The target is an AsnC family transcriptional regulator from Nitrososphaera.

Target sequence: MIIVRKVIVLVNTSLGTDGHVAEELRKIEGVKEVYKVRGVYDILVKIEAPDPDKVKEIISSKLRKIDDIRSTITMVVTNDGISALA

Starting nanobody, numbered sequentially along the chain: QVQLVESGGGLVRTGGSLRLSCAASGSTSDILMTKWYRQAPGLQREWIATIFIGGLTVYASSVEGRFTGSRENEETVYLYLNNLEPEDTAVYYCEVYDMRTRESYWGQGTQVTVSS

Computed backbone of the complex, before any changes:
């Protein structure tokens, strides 16, 4: 049985780059939804993967390699809610 | 300060549908997400959905496929409850968390009662 892991990544980008970063994010396997937003963050990203190790790989090896990402916070979705990754 | 009002609850038969709303007022400019919970008598409060600014929504597995969240605007979200069963009977609450101030605000709840 494959357990799908769902995370939400909150992304801040360099000024004026959110459109480009959103396009790059959409190219990543496992990225299911990308929203440009206003507020304390610039982009919200929903990632789904078969297991936690794949989620970590997507974030560390692909998402964080995008040059104009200044910071991220990863929130894990479980049946009990949503919380920041420890 | 943020104030929340849930509405849209009521009595509905099994298989029926309801639309709940959560309306925020006050200092709402930095609300990142609105969460929906429910609590049946004698049970622990259960998270059911989170609706982010921008409209992205995530669900607990217990309601995925039957409940749909949507965002009207920065202050108002809806929760569509479909194919309701008696086990969905509960008081439904919304919570907002303001990321800038790190404060949570809760509504007083709206009762949903599903009859057989």
């Amino acid at each position: 049985m494959i357990i799908v892991r769902k995370v939400i990544v909150l992304v801040n980008t360099s000024l004026g780059t959110d459109g480009h970063v959103a396009e790059e994010l959409r190219k990543i396997e496992g990225v299911k939804e990308v929203y440009k937003v206003r507020g304390v963050y610039d982009i919200l990203v929903k990632i789904e993967a078969p297991d936690p190790d794949k989620v970590k790989e997507i974030i560390s090896s692909k998402l964080r390699k995008i040059d104009d990402i200044r910071s991220t916070i990863t929130m894990v979705v479980t049946n009990d809610g949503i919380s920041a990754l420890a | 300060q943020v104030q929340l009002v849930e509405s849209g609850g009521g009595l509905v038969r099994t298989g029926g549908s309801l639309r709940l709303s959560c309306a925020a007022s006050g200092s709402t400019s930095d609300i990142l997400m609105t969460k929906w919970y429910r609590q049946a008598p004698g049970l622990q409060r259960e998270w059911i959905a989170t609706i982010f600014i921008g409209g992205l929504t995530v669900y607990a597995s217990s309601v995925e496929g039957r409940f749909t969240g949507s965002r009207e605007n920065e202050e108002t979200v809806y929760l569509y409850l479909n194919n309701l069963e008696p086990e969905d009977t509960a008081v439904y609450y919304c919570e907002v968390y303001d990321m800038r101030t790190r404060e949570s605000y809760w509504g007083q709840g709206t009762q949903v009662t599903v009859s057989s």

All structures and binding changes here are computed predictions, not measurements.

## Variant 1

How does M33F+F52Y stack up against the starting design, the first reference, on predicted binding?

Result: Behind it. In the reference, CDR1's M33 rests on target M75, and CDR2's F52 on target I8, L44 and I82. The variant has no reliable docked position. A rigid ring at 33 or a hydroxyl among hydrophobic side chains could be responsible.

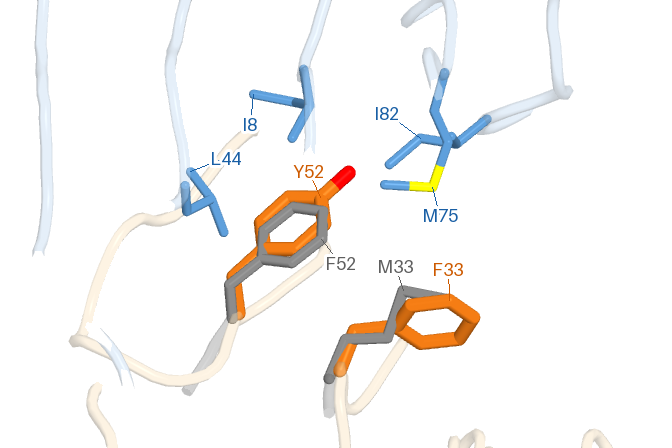
M33F+F52Y by target I8, L44, M75 and I82, with old side chains gray, new ones orange and target residues blue. Here and below, any dashes link polar atoms that lie close in one sampled model; some don't hold up in repeat predictions, and the text doesn't count them.

## Variant 2

Would M99Q be a predicted gain or loss for binding?

Result: A gain. In CDR3, methionine only grazes target Y41, while glutamine lies against target V40 and hydrogen-bonds to its backbone. An amide probably suits the loop's available backbone groups. This variant becomes the reference.

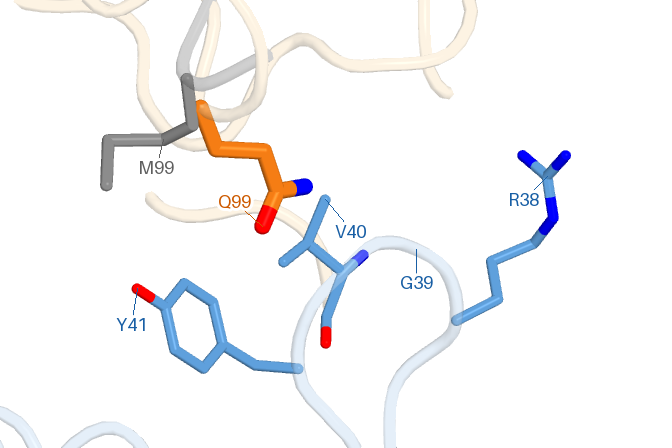
M99Q by target R38, G39, V40 and Y41.

## Variant 3

Following S29Q+L56D, how is the binder expected to compare with the reference?

Result: It binds far worse in the model, with no clear placement. CDR1's S29 has no lasting contact, but CDR2's L56 covers target I8 and Y35. Putting a charge on that nonpolar patch is the likelier cause.

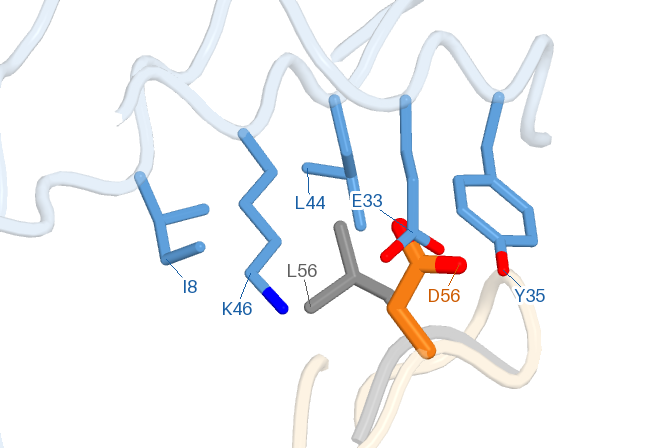
L56D by target I8, Y35 and L44.

## Variant 4

Where does G54Q+R100V stand against the reference on predicted binding?

Result: Far behind, and its docking is uncertain. CDR2's G54 only brushes target Y35 and V37, as CDR3's R100 does target V40. Such light contacts explain little, though the CDR2 turn may need glycine's flexibility.

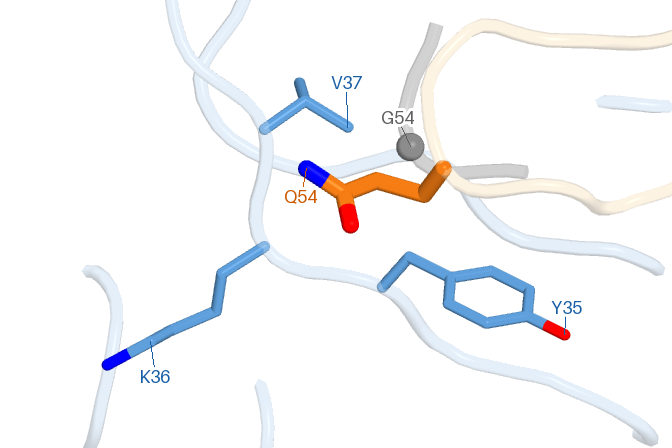
G54Q by target Y35, K36 and V37.

## Variant 5

Is K35L+R100Y a gain or a loss for modelled binding?

Result: A gain. CDR1 position 35 skims target I82 before and after, Y100 has no stable contact where arginine grazed target V40, and binder T50 loses its packing on target I82. The contacts do not explain the improvement. Both substitutions are carried forward.

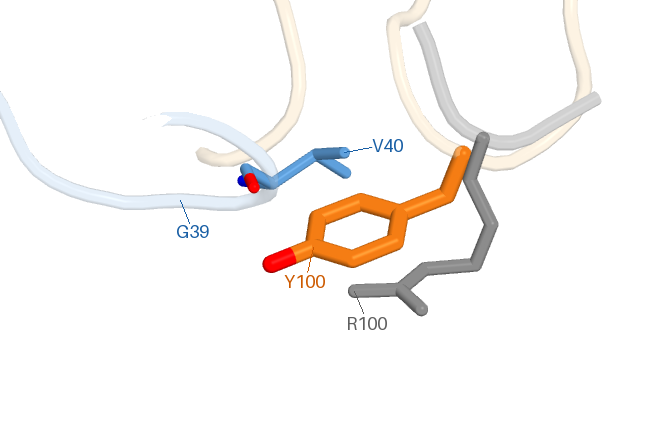
R100Y by target G39 and V40.

## Variant 6

With L32F+D98T, how does predicted binding compare with the reference?

Result: It is far better. In CDR1, L32 reaches only target Y41, whereas F32 also meets target L10 and L44. CDR3 position 98 stays out of steady contact, and binder T57 gains a backbone hydrogen bond to target K46. The ring plausibly fills a hydrophobic patch, although D98T may contribute. This is the new reference.

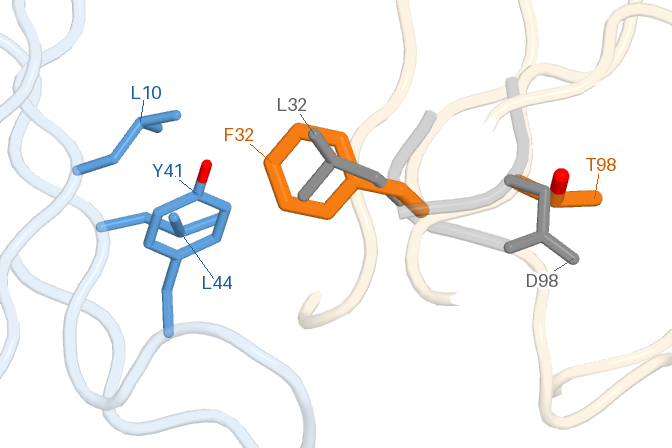
L32F+D98T by target L10, Y41 and L44.

## Variant 7

How does G54S+V58G measure up to the reference on predicted binding?

Result: Far behind, with no settled pose. CDR2's V58 sits against target I8, V77 and I82, and glycine has no side chain to fill that space. Serine may also disturb the turn at G54.

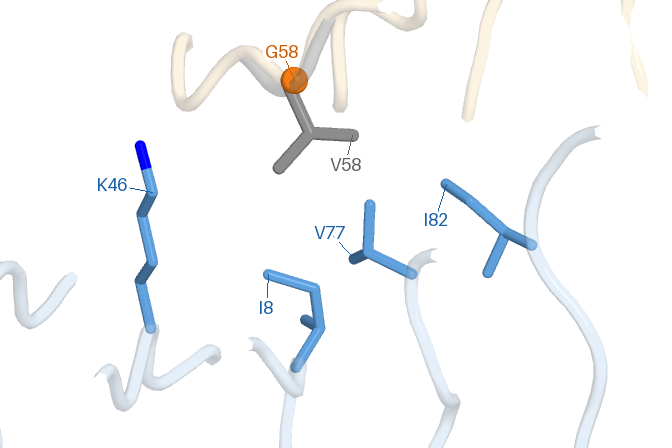
V58G by target I8, V77 and I82.

## Variant 8

Would F32W help or hurt expected binding?

Result: It hurts greatly. The reference's F32 nestles against target L10, Y41 and L44, but with tryptophan the complex cannot be placed reliably. The double ring is probably too bulky for this patch.

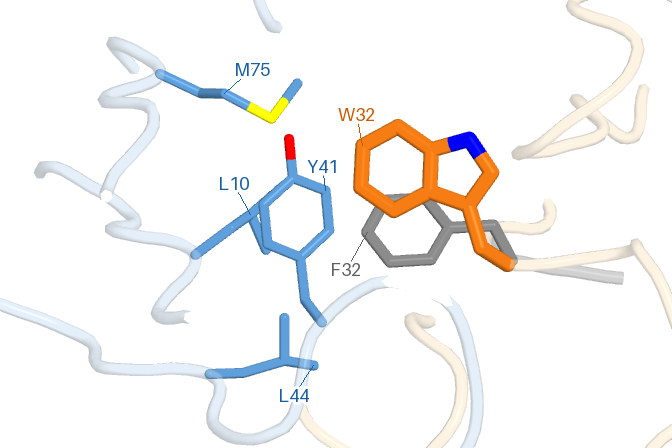
F32W by target L10, Y41, L44 and M75.

## Variant 9

After F52W+L56I, how does the binder compare in predicted binding?

Result: It does far worse, and no dependable complex emerges. Binder F52 and L56 share target I8 and L44, with L56 now also reaching target K46. Both replacements are hydrophobic, so the trouble may be shape at either position.

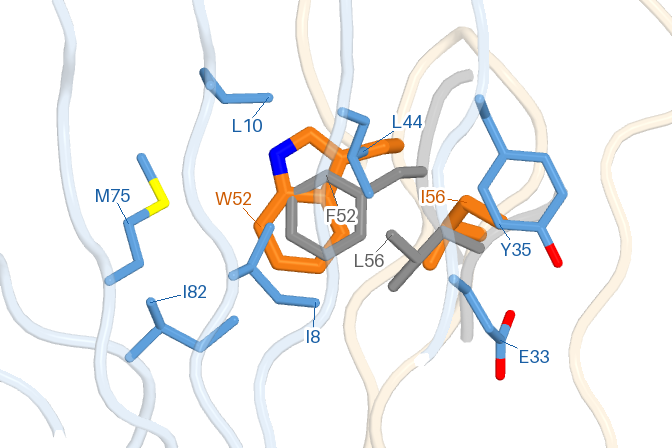
F52W+L56I by target I8, Y35, L44 and I82.

## Variant 10

How does T50K+I53P stack up against the reference on modelled binding?

Result: Far behind, without a convincing pose. In the reference's CDR2, T50 is back against target I82 and I53 leans on target V37. Lysine brings a long, charged chain to a nonpolar contact, and proline could distort the loop.

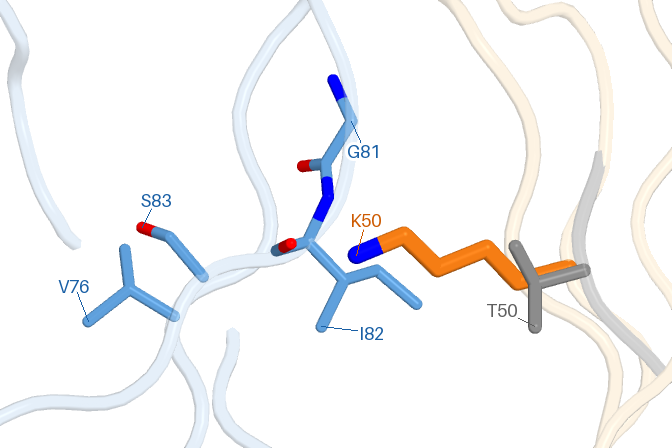
T50K by target G81, I82 and S83.

## Variant 11

Is L56V+Y100E predicted to be a gain or a loss?

Result: A large loss, leaving the docking unresolved. Valine may be too short to span target I8, Y35, L44 and K46 as leucine does. Binder Y100 lies on target G39 and V40 in the current reference, and glutamate replaces that flat ring with a charge.

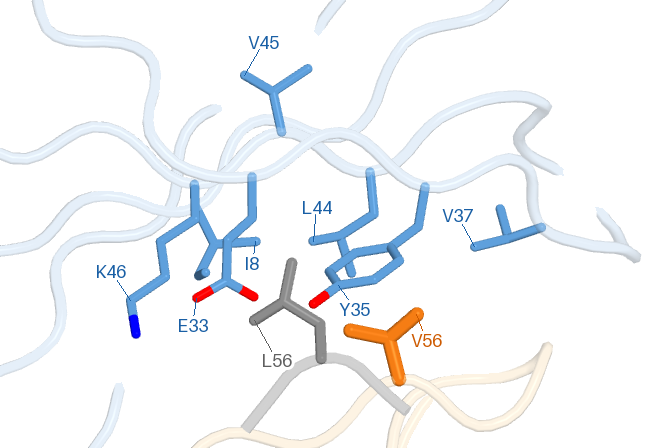
L56V by target I8, Y35, L44 and K46.

## Variant 12

Following F32I+L56I, how does expected binding compare with the reference?

Result: It is far worse, with no trustworthy pose. Isoleucine branches next to the backbone, which may fit poorly either at F32's site by target Y41 or at L56's site by target Y35.

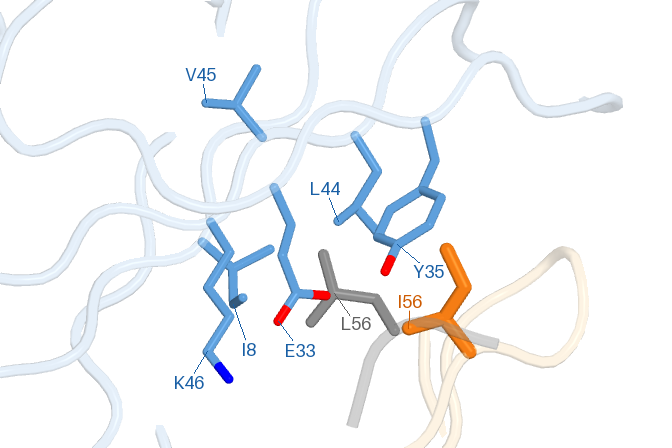
L56I by target I8, Y35, L44 and K46.

## Variant 13

Where does V58L+Q99E fall relative to the reference on predicted binding?

Result: Far behind, and its placement is unclear. Leucine may crowd target I8, V77 and I82. Glutamate keeps glutamine's shape but cannot normally donate a hydrogen bond, which could break the link to target V40's backbone.

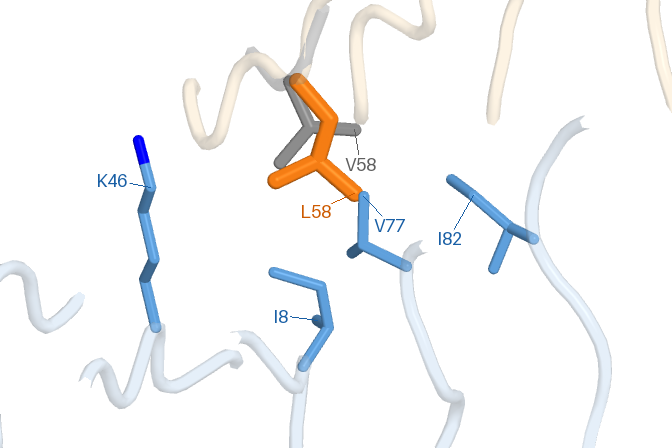
V58L by target I8, V77 and I82.

## Variant 14

Would L56Y+Y100V be a computed gain or loss for binding?

Result: A large loss, with no well-defined complex. Tyrosine may overfill L56's place between target I8 and Y35, while valine offers less surface to target G39 and V40. Their effects cannot be separated.

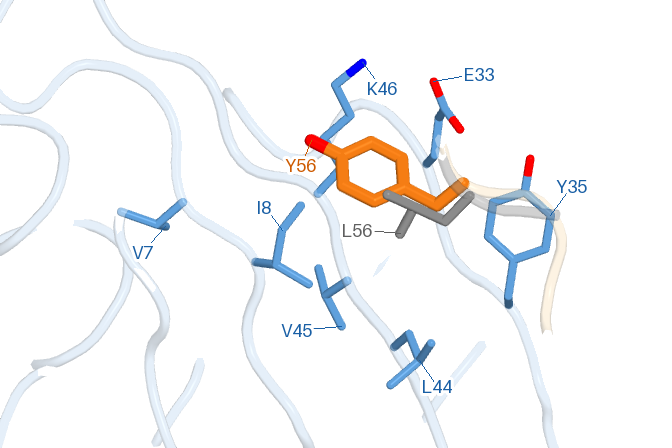
L56Y by target I8, Y35, L44 and K46.

## Variant 15

With F32I alone, how is the binder predicted to compare with the reference?

Result: It binds far worse in the model and finds no stable placement. This substitution is enough to produce the kind of loss seen in variant 12. Smaller, branched isoleucine probably cannot bridge target L10, Y41 and L44 as phenylalanine does.

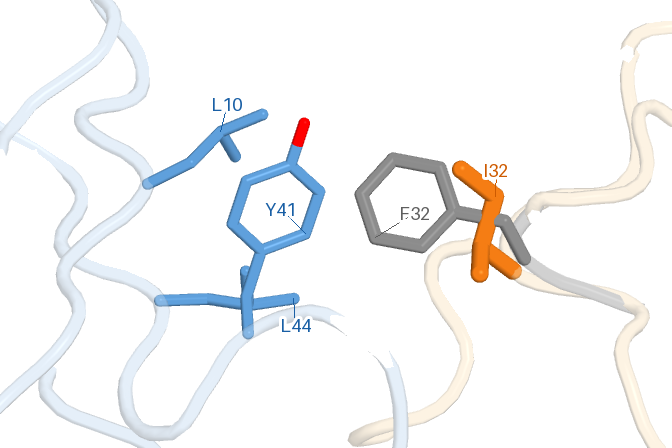
F32I by target L10, Y41 and L44.

## Variant 16

How does L56G+Q99R stack up against the reference on expected binding?

Result: Far behind, with uncertain docking. Glycine removes a side chain that lies across the target's strands. Arginine can donate hydrogen bonds, but may be too long for Q99's place at target G39 and V40.

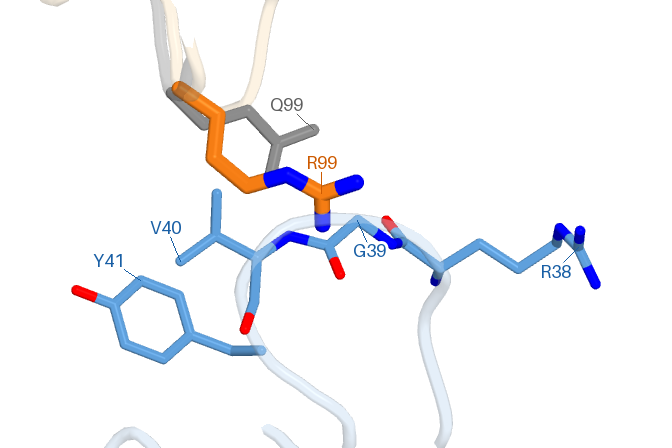
Q99R by target R38, G39, V40 and Y41.

## Variant 17

Does T50E+L56F bring a gain or a loss in predicted binding?

Result: A large loss, and no pose is convincing. Glutamate puts a charge where threonine meets target I82, and phenylalanine may be too broad for leucine's site by target I8 and Y35.

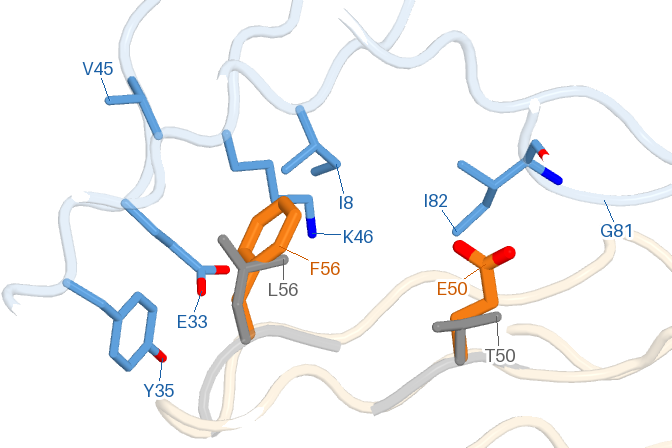
T50E+L56F by target I8, Y35, K46 and I82.

## Variant 18

After Q99M, how does modelled binding compare with the reference?

Result: It is far worse, with no reliable pose. Restoring methionine removes the amide, and presumably the hydrogen bond to target V40's backbone. Together with variant 2, this isolates glutamine's advantage in two different backgrounds.

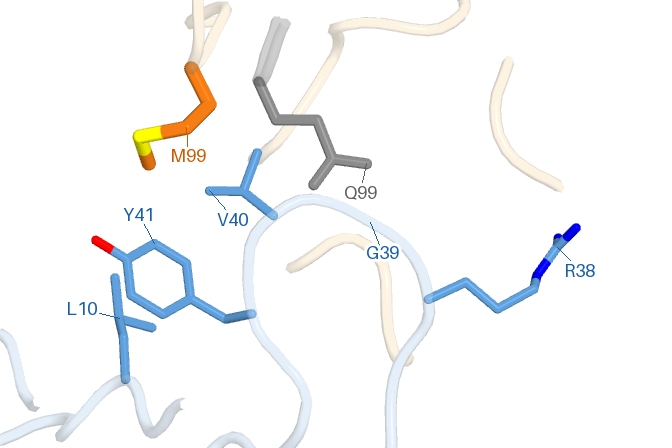
Q99M by target G39, V40 and Y41.

## Variant 19

How does F32L+G54L fare against the reference on predicted binding?

Result: Far behind, with its position unresolved. Leucine at 32 earlier reached target Y41 but not L10 or L44, and leucine at 54 may crowd target Y35 and V37. Either could account for the drop.

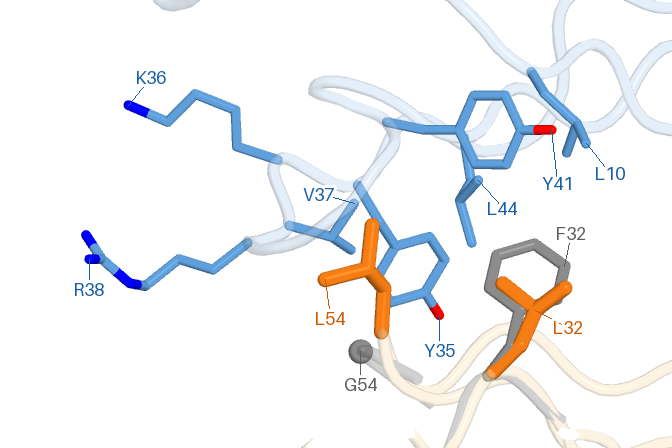
F32L+G54L by target L10, Y35, V37, Y41 and L44.

## What the predictions favor

The best design is variant 6, which carries L32F+K35L+D98T+M99Q+R100Y. It is predicted to bind far better than the start, through a confidently modelled interface.

Final sequence: QVQLVESGGGLVRTGGSLRLSCAASGSTSDIFMTLWYRQAPGLQREWIATIFIGGLTVYASSVEGRFTGSRENEETVYLYLNNLEPEDTAVYYCEVYTQYTRESYWGQGTQVTVSS

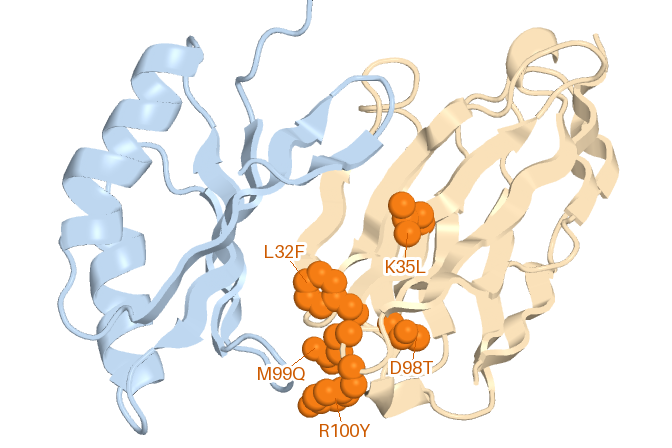
The final complex, with the target pale blue, the binder pale orange and side chains that differ from the start as orange spheres.

The predictions favor closely fitted hydrophobic side chains on the target's strands. Binder position 32 prefers phenylalanine against target L10, Y41 and L44, over both tryptophan and isoleucine. In CDR2, F52, L56 and V58 surround target I8, with T50 on target I82 and I53 on target V37. These residues and G54 are best kept, although each is changed only in pairs, so its individual importance is uncertain.

At the target's G39 and V40 loop, the model favors glutamine at binder position 99 for a backbone hydrogen bond, with Y100 packed alongside. Binder T57 makes another backbone hydrogen bond, to target K46. The framework contacts go untested: W47 lies on target N79, D80 and G81, S61 hydrogen-bonds to target N79, and E64 forms a salt bridge with target K6.

The changes to avoid appear to be charges on the nonpolar face, side chains that are larger, smaller or differently branched within the fitted cluster, and loss of the amide at binder position 99.